# Minibinder mutations against a Gcp-like domain-containing protein

The target is a Gcp-like domain-containing protein from Candidatus Falkowbacteria.

Target sequence: MNLVIATENNKYFAVGLGGRKLQSFEILEERYQQSERLLDEIEKIIKKDKNELSDLGRIIVVIGPGDFSALRIGVATANALAYSLGIEVVGVRLNTWWLYLSYEQRLKKVWKVGLRQAQADTSKVKWVEPEYGREPNIG

Starting binder sequence: MKRFRFRFEDEDDPEGEFFQEKFNEFMRRKGGKDFSEEELREMAQILSLILKLYEKYGIPEENFEEFFEFVFRVFQ

This is the structural model for those sequences.
Amino acid sequence: MNLVIATENNKYFAVGLGGRKLQSFEILEERYQQSERLLDEIEKIIKKDKNELSDLGRIIVVIGPGDFSALRIGVATANALAYSLGIEVVGVRLNTWWLYLSYEQRLKKVWKVGLRQAQADTSKVKWVEPEYGREPNIG
Amino acid sequence: MKRFRFRFEDEDDPEGEFFQEKFNEFMRRKGGKDFSEEELREMAQILSLILKLYEKYGIPEENFEEFFEFVFRVFQ
């Protein structure tokens, strides 16, 4: 079972859960301390599907481009969870064309690309880092 | 004054104190670097998240240094 985490901007964050297809997801408006809400929402979506964190086999996380502070929180959460559970983490870079998609459609793209990357790359990644190659405040 | 205190105001928390002690040891080994107030706030948010995960789900103690390295590197 896979978890996806997307925190590329300071307006919303998203979490999702599923197997081959993204099955459950939440898109949540960012207001205050994103780190506290992100973990709470991950726990909620897993329990809502009557699963446990130990059922996760992979975490997919957006690594950029996007807001630097927001990306750090999502990536740190993904890395810490993956270490705690002994599972792999896969970083996904957003495609510029996905910025024209709805948040749901974008999350589905992240899901699909993340799974494809994990299947194509047999090396296990211990952690991922945010990508810093884009301007942080793209208007 | 030291501005880096990321969680201890409200309650005694033995796991939090242990985690904070390990982070302080790590930072002493790295040598001093001055972080801005904004950087310190952001570091505190990330460290509080990691501590919450340690308390609820367990991050093996042998992995603390890798996480501390990650946090330190992200703010370079």
């Amino acid at each position: 079972m896979n978890l996806v985490i997307a925190t590329e901007n300071n307006k919303y964050f998203a979490v999702g859960l599923g197997g081959r297809k993204l099955q459950s997801f939440e898109i949540l408006e960012e207001r205050y301390q994103q780190s506290e809400r992100l973990l709470d929402e991950i726990e909620k979506i897993i329990k809502k599907d009557k699963n446990e964190l130990s059922d996760l086999g992979r975490i997919i996380v957006v690594i950029g481009p996007g807001d630097f502070s927001a990306l750090r929180i999502g990536v740190a959460t993904a890395n810490a969870l993956a270490y705690s559970l002994g599972i792999e983490v896969v970083g996904v870079r957003l495609n510029t064309w996905w910025l024209y998609l709805s948040y749901e459609q974008r999350l589905k793209k992240v899901w699909k690309v993340g799974l494809r990357q994990a299947q194509a790359d047999t090396s296990k990644v211990k952690w991922v880092e945010p990508e810093y190659g884009r301007e942080p405040n793209i208007g | 004054m030291k501005r880096f205190r990321f969680r201890f105001e409200d309650e005694d928390d033995p796991e939090g104190e242990f985690f904070q002690e390990k982070f302080n040891e790590f930072m002493r080994r790295k040598g001093g670097k001055d972080f801005s107030e904004e950087e310190l706030r952001e570091m505190a948010q990330i460290l509080s998240l990691i501590l919450k995960l340690y308390e609820k789900y367990g991050i093996p103690e042998e992995n603390f240094e890798e996480f501390f390295e990650f946090v330190f590197r992200v703010f370079q």

All structures and binding outcomes here are computed predictions, not measurements.

## Lys52 to Asp, Leu53 to Tyr, Phe75 to Leu

This variant ranks lower than the starting binder, which remains the working design. Neither is placed reliably on the target, so contacts cannot explain the difference.

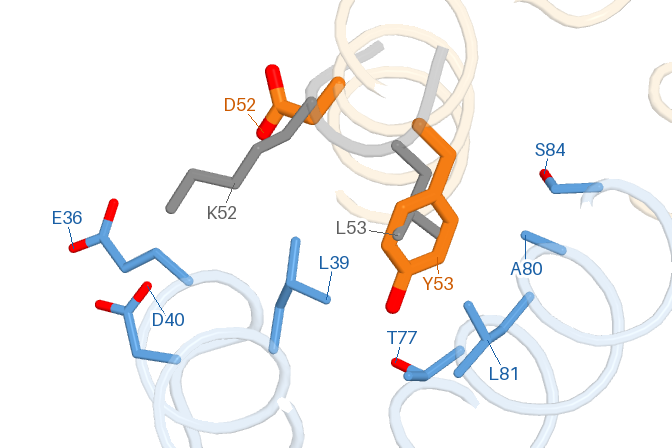
Binder Lys52 to Asp and Leu53 to Tyr near target Leu39, Asp40 and Ala80, with old side chains gray, new ones orange and target residues blue. Throughout, dashed lines are the polar contacts of just the one model drawn; the text goes by what most predictions agree on, which may be fewer bonds.

## Phe70 to Ile

Mutating Phe70 to Ile is expected to help, and the variant becomes the working design. The binder now adopts a well-defined pose, with Ile70 in its third helix against target Asn79, Tyr83 and Trp127. A compact, branched side chain may fit beside these rings better than phenylalanine.

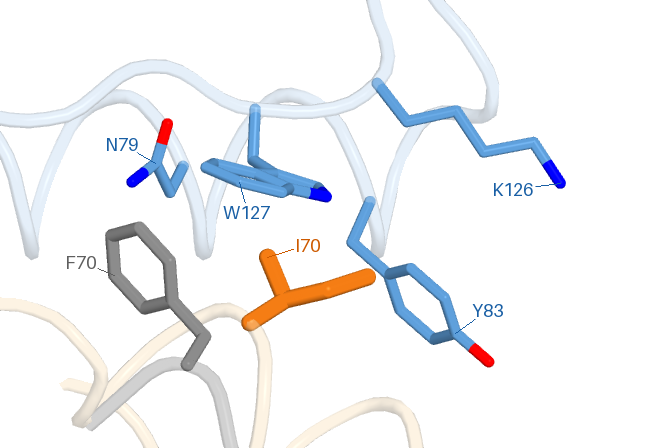
Phe70 to Ile near target Asn79, Tyr83 and Trp127, with the old binder superimposed on the new pose.

## Asn63 to His

Histidine at position 63 ranks far lower. Asn63, in the third helix, rests against target Tyr83, and after the mutation the binder's placement becomes uncertain. The larger ring may crowd this spot.

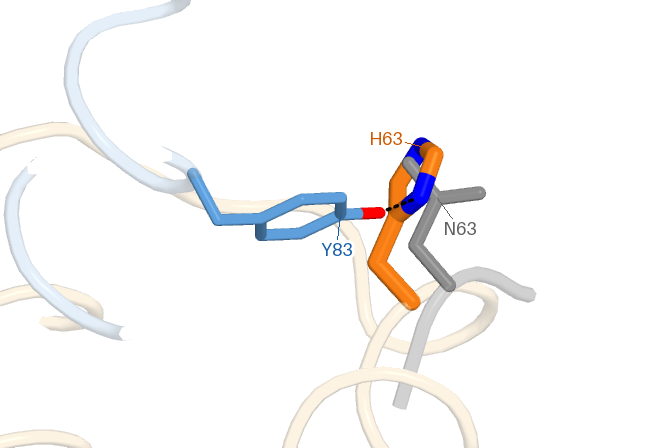
Asn63 to His beside target Tyr83.

## Glu42 to Gln, Val71 to Thr

Together these mutations are expected to hurt. Glu42, in the second helix, forms a salt bridge with target Arg72, which neutral Gln42 replaces with a hydrogen bond. Thr71 loses valine's contact with target Ala80, and binder Glu38 loses its hydrogen bond to target Ser69. Either mutation could be responsible.

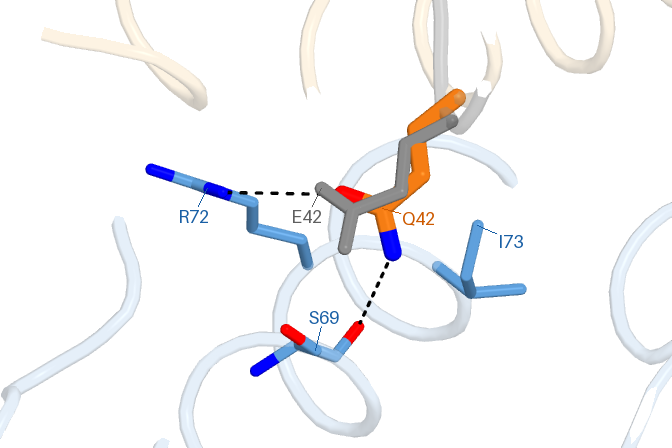
Glu42 to Gln near target Ser69, Arg72 and Ile73.

## Phe75 to Val

The Val75 variant ranks much lower. Phe75, near the binder's C-terminus, lies against target Arg72, and with valine no reliable pose emerges. An aromatic face can interact favorably with arginine's positive charge, which a short aliphatic group cannot reproduce.

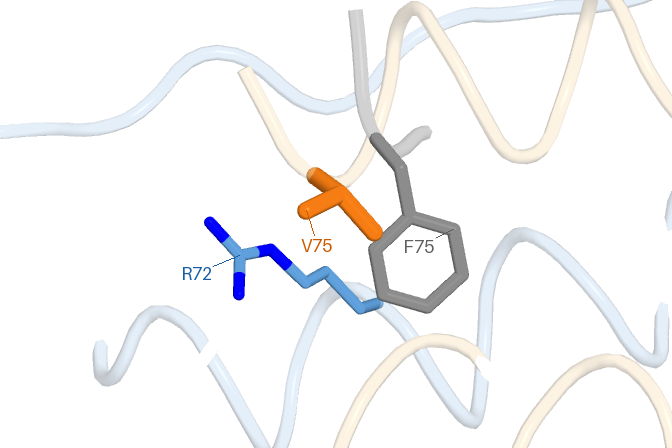
Phe75 to Val beside target Arg72.

## Gly32 to Glu, Lys52 to Arg, Val71 to Thr

This combination ranks higher and becomes the working design. Lys52, in the second helix, touches target Leu39. Arg52 keeps that contact, adds salt bridges to target Asp40 and Glu43, and hydrogen-bonds to the backbone of target Glu36, which binder Ser48 now also engages.

Loop position 32 stays off the interface, and Thr71 retains contact with target Ala80. Arginine's broad charged group suits the acidic patch and plausibly explains the gain, although its effect is not isolated.

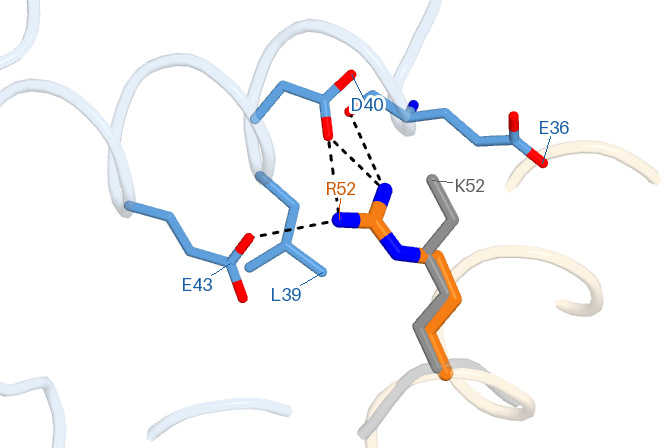
Lys52 to Arg near target Glu36, Leu39, Asp40 and Glu43.

## Phe75 to Met

Methionine here is expected to hurt substantially. The ring that meets target Arg72 is gone, and the pose becomes uncertain. Since both valine and methionine rank far lower, hydrophobicity alone appears insufficient.

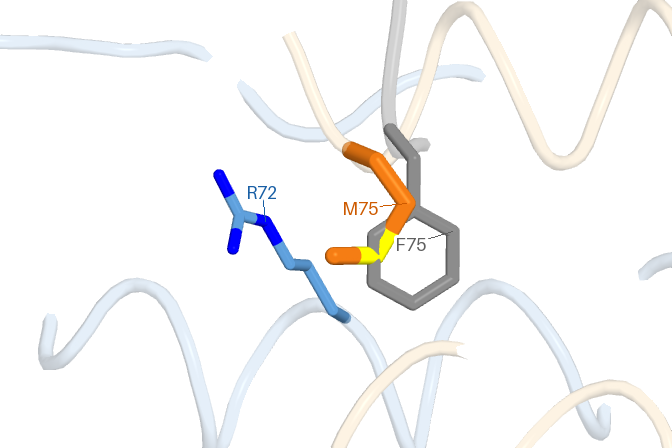
Phe75 to Met beside target Arg72.

## Gln45 to Ser, Leu49 to Val

With these second-helix mutations the variant ranks higher, and both carry forward into the working design. Gln45 touches target Gln34 and makes a backbone hydrogen bond to Ser35, whereas Ser45 hydrogen-bonds to target Glu36 and the Ser35 backbone. Val49 keeps leucine's contacts with target Ser35 and Leu39 while exchanging Thr77 for Glu36.

Binder Arg52 loses its bond to the target's Glu36 backbone. The smaller side chains may seat the helix better, but their contributions cannot be separated.

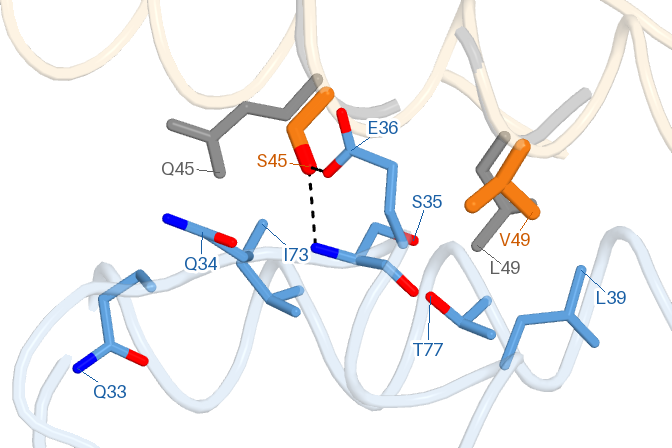
Gln45 to Ser and Leu49 to Val near target Ser35, Glu36 and Leu39.

## Leu53 to Gln, Ile59 to Met, Arg73 to Ile

The triple variant ranks far lower and has no dependable placement. In the working design, binder Leu53 sits against target Ala80, Leu81 and Ser84, and loop residue Ile59 touches target Ser84. Binder Arg73 lies along target Trp127 and pairs with Glu129. Polar glutamine at a largely nonpolar site and removal of the salt bridge are both plausible causes.

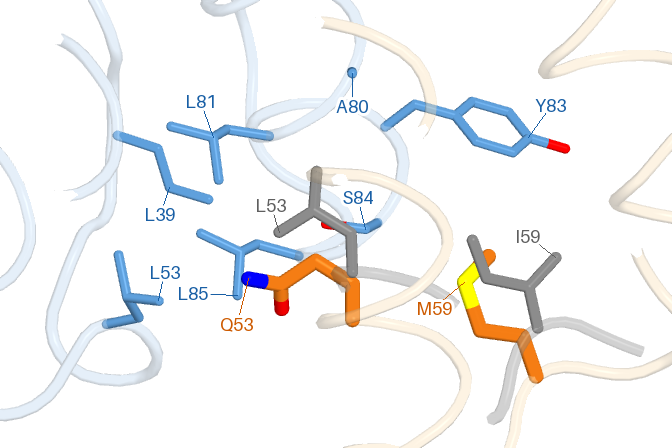
Binder Leu53 to Gln and Ile59 to Met near target Ala80, Leu81 and Ser84.

## Asp10 to Gly, Lys56 to Gln, Gly58 to Leu

These mutations are expected to hurt. Lys56, late in the second helix, forms a salt bridge with target Glu43, while Gln56 only grazes target Glu43 and Leu53. Loop positions 10 and 58 make no lasting target contact before or after. The lost charge pair is a likely cause, though the loop mutations could affect folding.

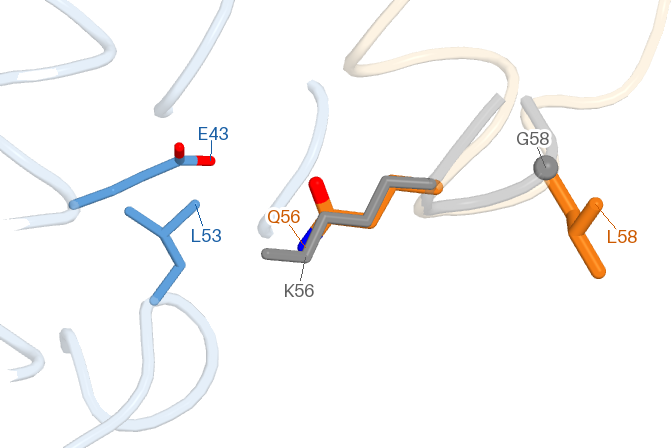
Lys56 to Gln and Gly58 to Leu, with target Glu43 and Leu53.

## Glu39 to Tyr

Tyr39 ranks lower than the working design. Glu39, in the second helix, only brushes target Arg72, and tyrosine makes fuller contact. However, binder Ser45 loses its hydrogen bond to target Glu36. That loss, or removing a negative charge near the arginine, may outweigh the added packing.

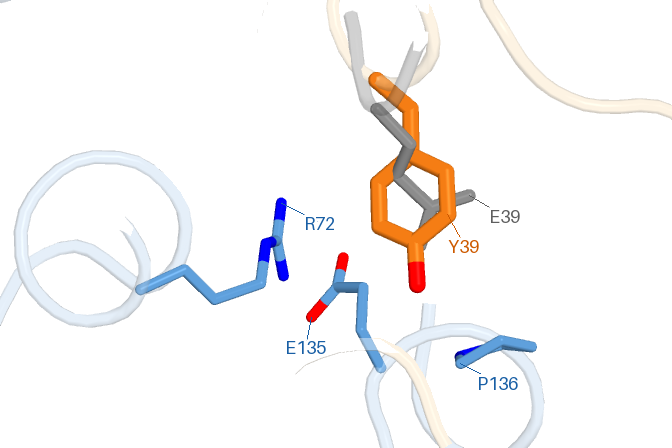
Glu39 to Tyr near target Arg72, Glu135 and Pro136.

## Arg52 to Ala, Phe67 to Asn, Phe75 to His

A large drop in rank follows these mutations, and the pose is no longer well defined. Alanine cannot form Arg52's salt bridges to target Asp40 and Glu43. Asparagine removes the Phe67 ring from target Ala80 and Tyr83, and histidine puts a smaller, more polar ring beside target Arg72. Any of these could contribute.

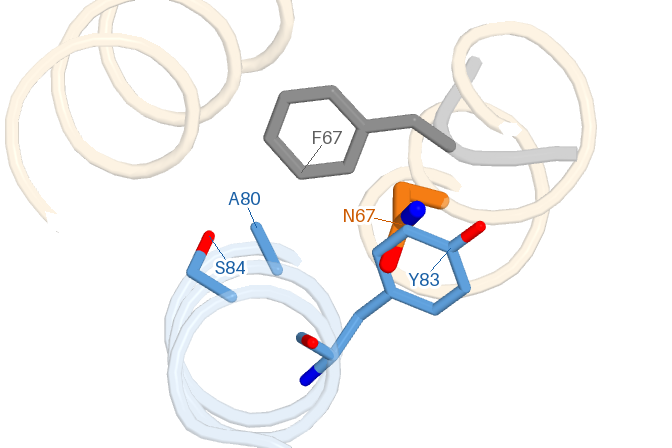
Phe67 to Asn near target Ala80, Tyr83 and Ser84, with the variant superimposed on the earlier design's pose.

## Asp13 to Lys, Glu42 to Gln

This pair ranks lower. Loop position 13 remains off the interface. Gln42 hydrogen-bonds to target Ser69 and Arg72 but again gives up the salt bridge, although binder Glu39 now pairs with that arginine. Both Gln42 variants rank lower, suggesting a preference for negative charge here, but each includes another mutation.

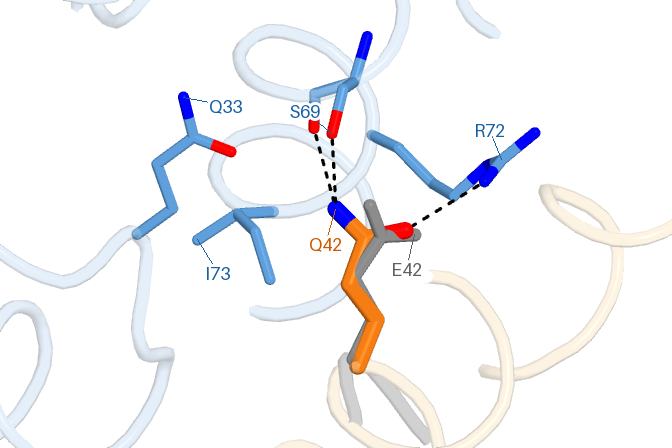
Glu42 to Gln near target Gln33, Ser69, Arg72 and Ile73.

## Tyr57 to Arg

Arginine at position 57 is expected to hurt considerably. Tyr57, at the end of the second helix, covers target Leu53 and Leu85. Arg57 retains Leu85 and hydrogen-bonds to the target's Ser84 backbone, but leaves target Leu53. Binder Ser45 and Ser48 also lose contact with target Glu36, and Thr71 with target Ala80. A charged group seems poorly suited to this hydrophobic patch.

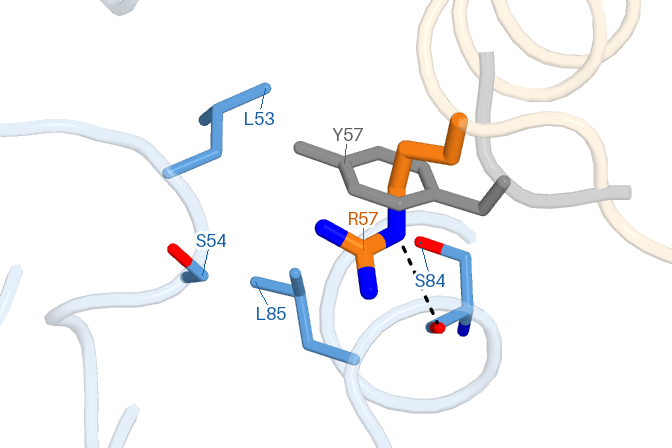
Tyr57 to Arg near target Leu53, Ser84 and Leu85.

## Tyr57 to Ile

Ile57 also ranks far lower. It touches target Ser84 and Leu85 but misses target Leu53, and binder Ser45 again loses its bond to target Glu36. Because isoleucine is hydrophobic, tyrosine's advantage probably lies in a ring broad enough to span both leucines.

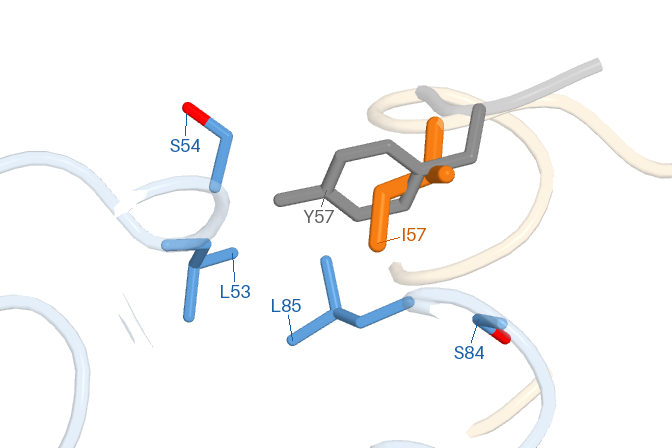
Tyr57 to Ile near target Leu53, Ser84 and Leu85.

## Glu42 to Arg, Leu53 to Phe, Phe75 to Tyr

Combined, these mutations are expected to hurt greatly, and the binder cannot be placed reliably. Arg42 would face target Arg72 with a like charge. Phe53 may crowd target Ala80, Leu81 and Ser84, where leucine fits. Tyr75 keeps an aromatic ring and adds a hydroxyl, but its own effect is unresolved.

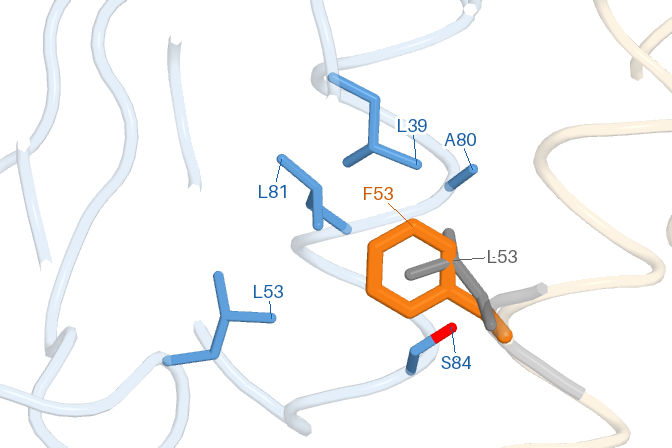
Binder Leu53 to Phe near target Ala80, Leu81 and Ser84.

## Lys56 to Gln, Thr71 to Val

The variant ranks lower. Gln56 again forfeits the salt bridge to target Glu43, and binder Ser45 loses its bond to target Glu36. Val71 touches target Ala80 as threonine does, so the lost charge is the likelier explanation.

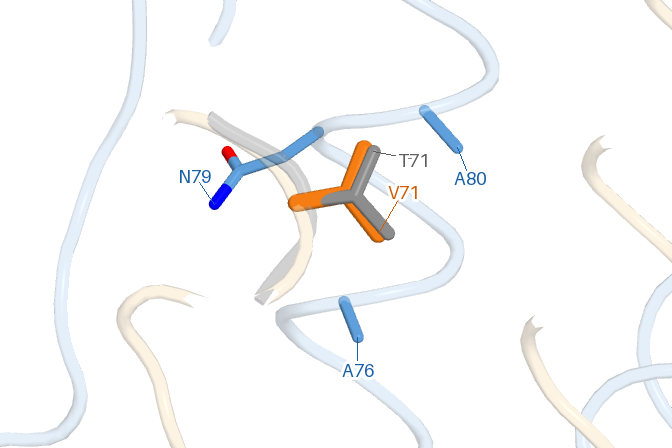
Thr71 to Val near target Ala76, Asn79 and Ala80.

## The final design

The best design carries Gly32 to Glu, Gln45 to Ser, Leu49 to Val, Lys52 to Arg, Phe70 to Ile and Val71 to Thr. It ranks far higher than the starting binder and has a confidently predicted interface.

Final binder sequence: MKRFRFRFEDEDDPEGEFFQEKFNEFMRRKGEKDFSEEELREMASILSVILRLYEKYGIPEENFEEFFEITFRVFQ

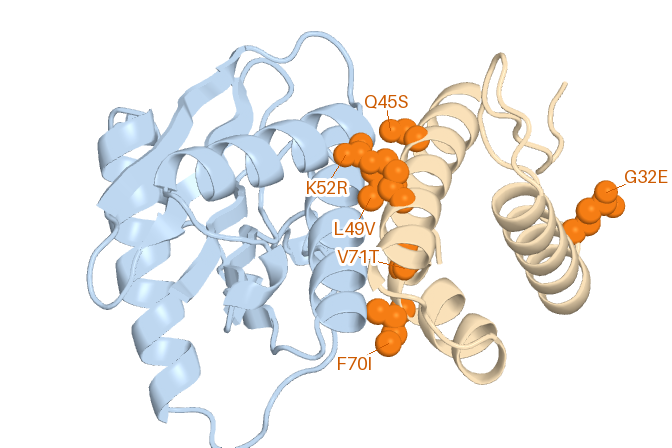
The final complex, with the target pale blue, the binder pale orange and side chains that differ from the start shown as orange spheres.

## What the predictions favor

The binder's second and third helices carry the interface. The predictions favor complementary charges: binder Glu42 opposite target Arg72, Arg52 and Lys56 at the target's Asp40 and Glu43 patch, and Arg73 opposite target Glu129. Small binder residues, Ser45 and Val49, suit target Ser35 and Glu36. Much of this evidence comes from combined mutations.

Nonpolar contacts center on binder Leu53 and Phe67 around target Ala80, with Ile70 against target Tyr83 and Trp127. Single mutations give the clearest preferences: branched Ile70, small Asn63, Tyr57 across target Leu53 and Leu85, and Phe75 against target Arg72.

The predictions argue against non-aromatic replacements at binder positions 57 and 75, rings at 39 and 63, phenylalanine at 70, and neutralizing or reversing the paired charges.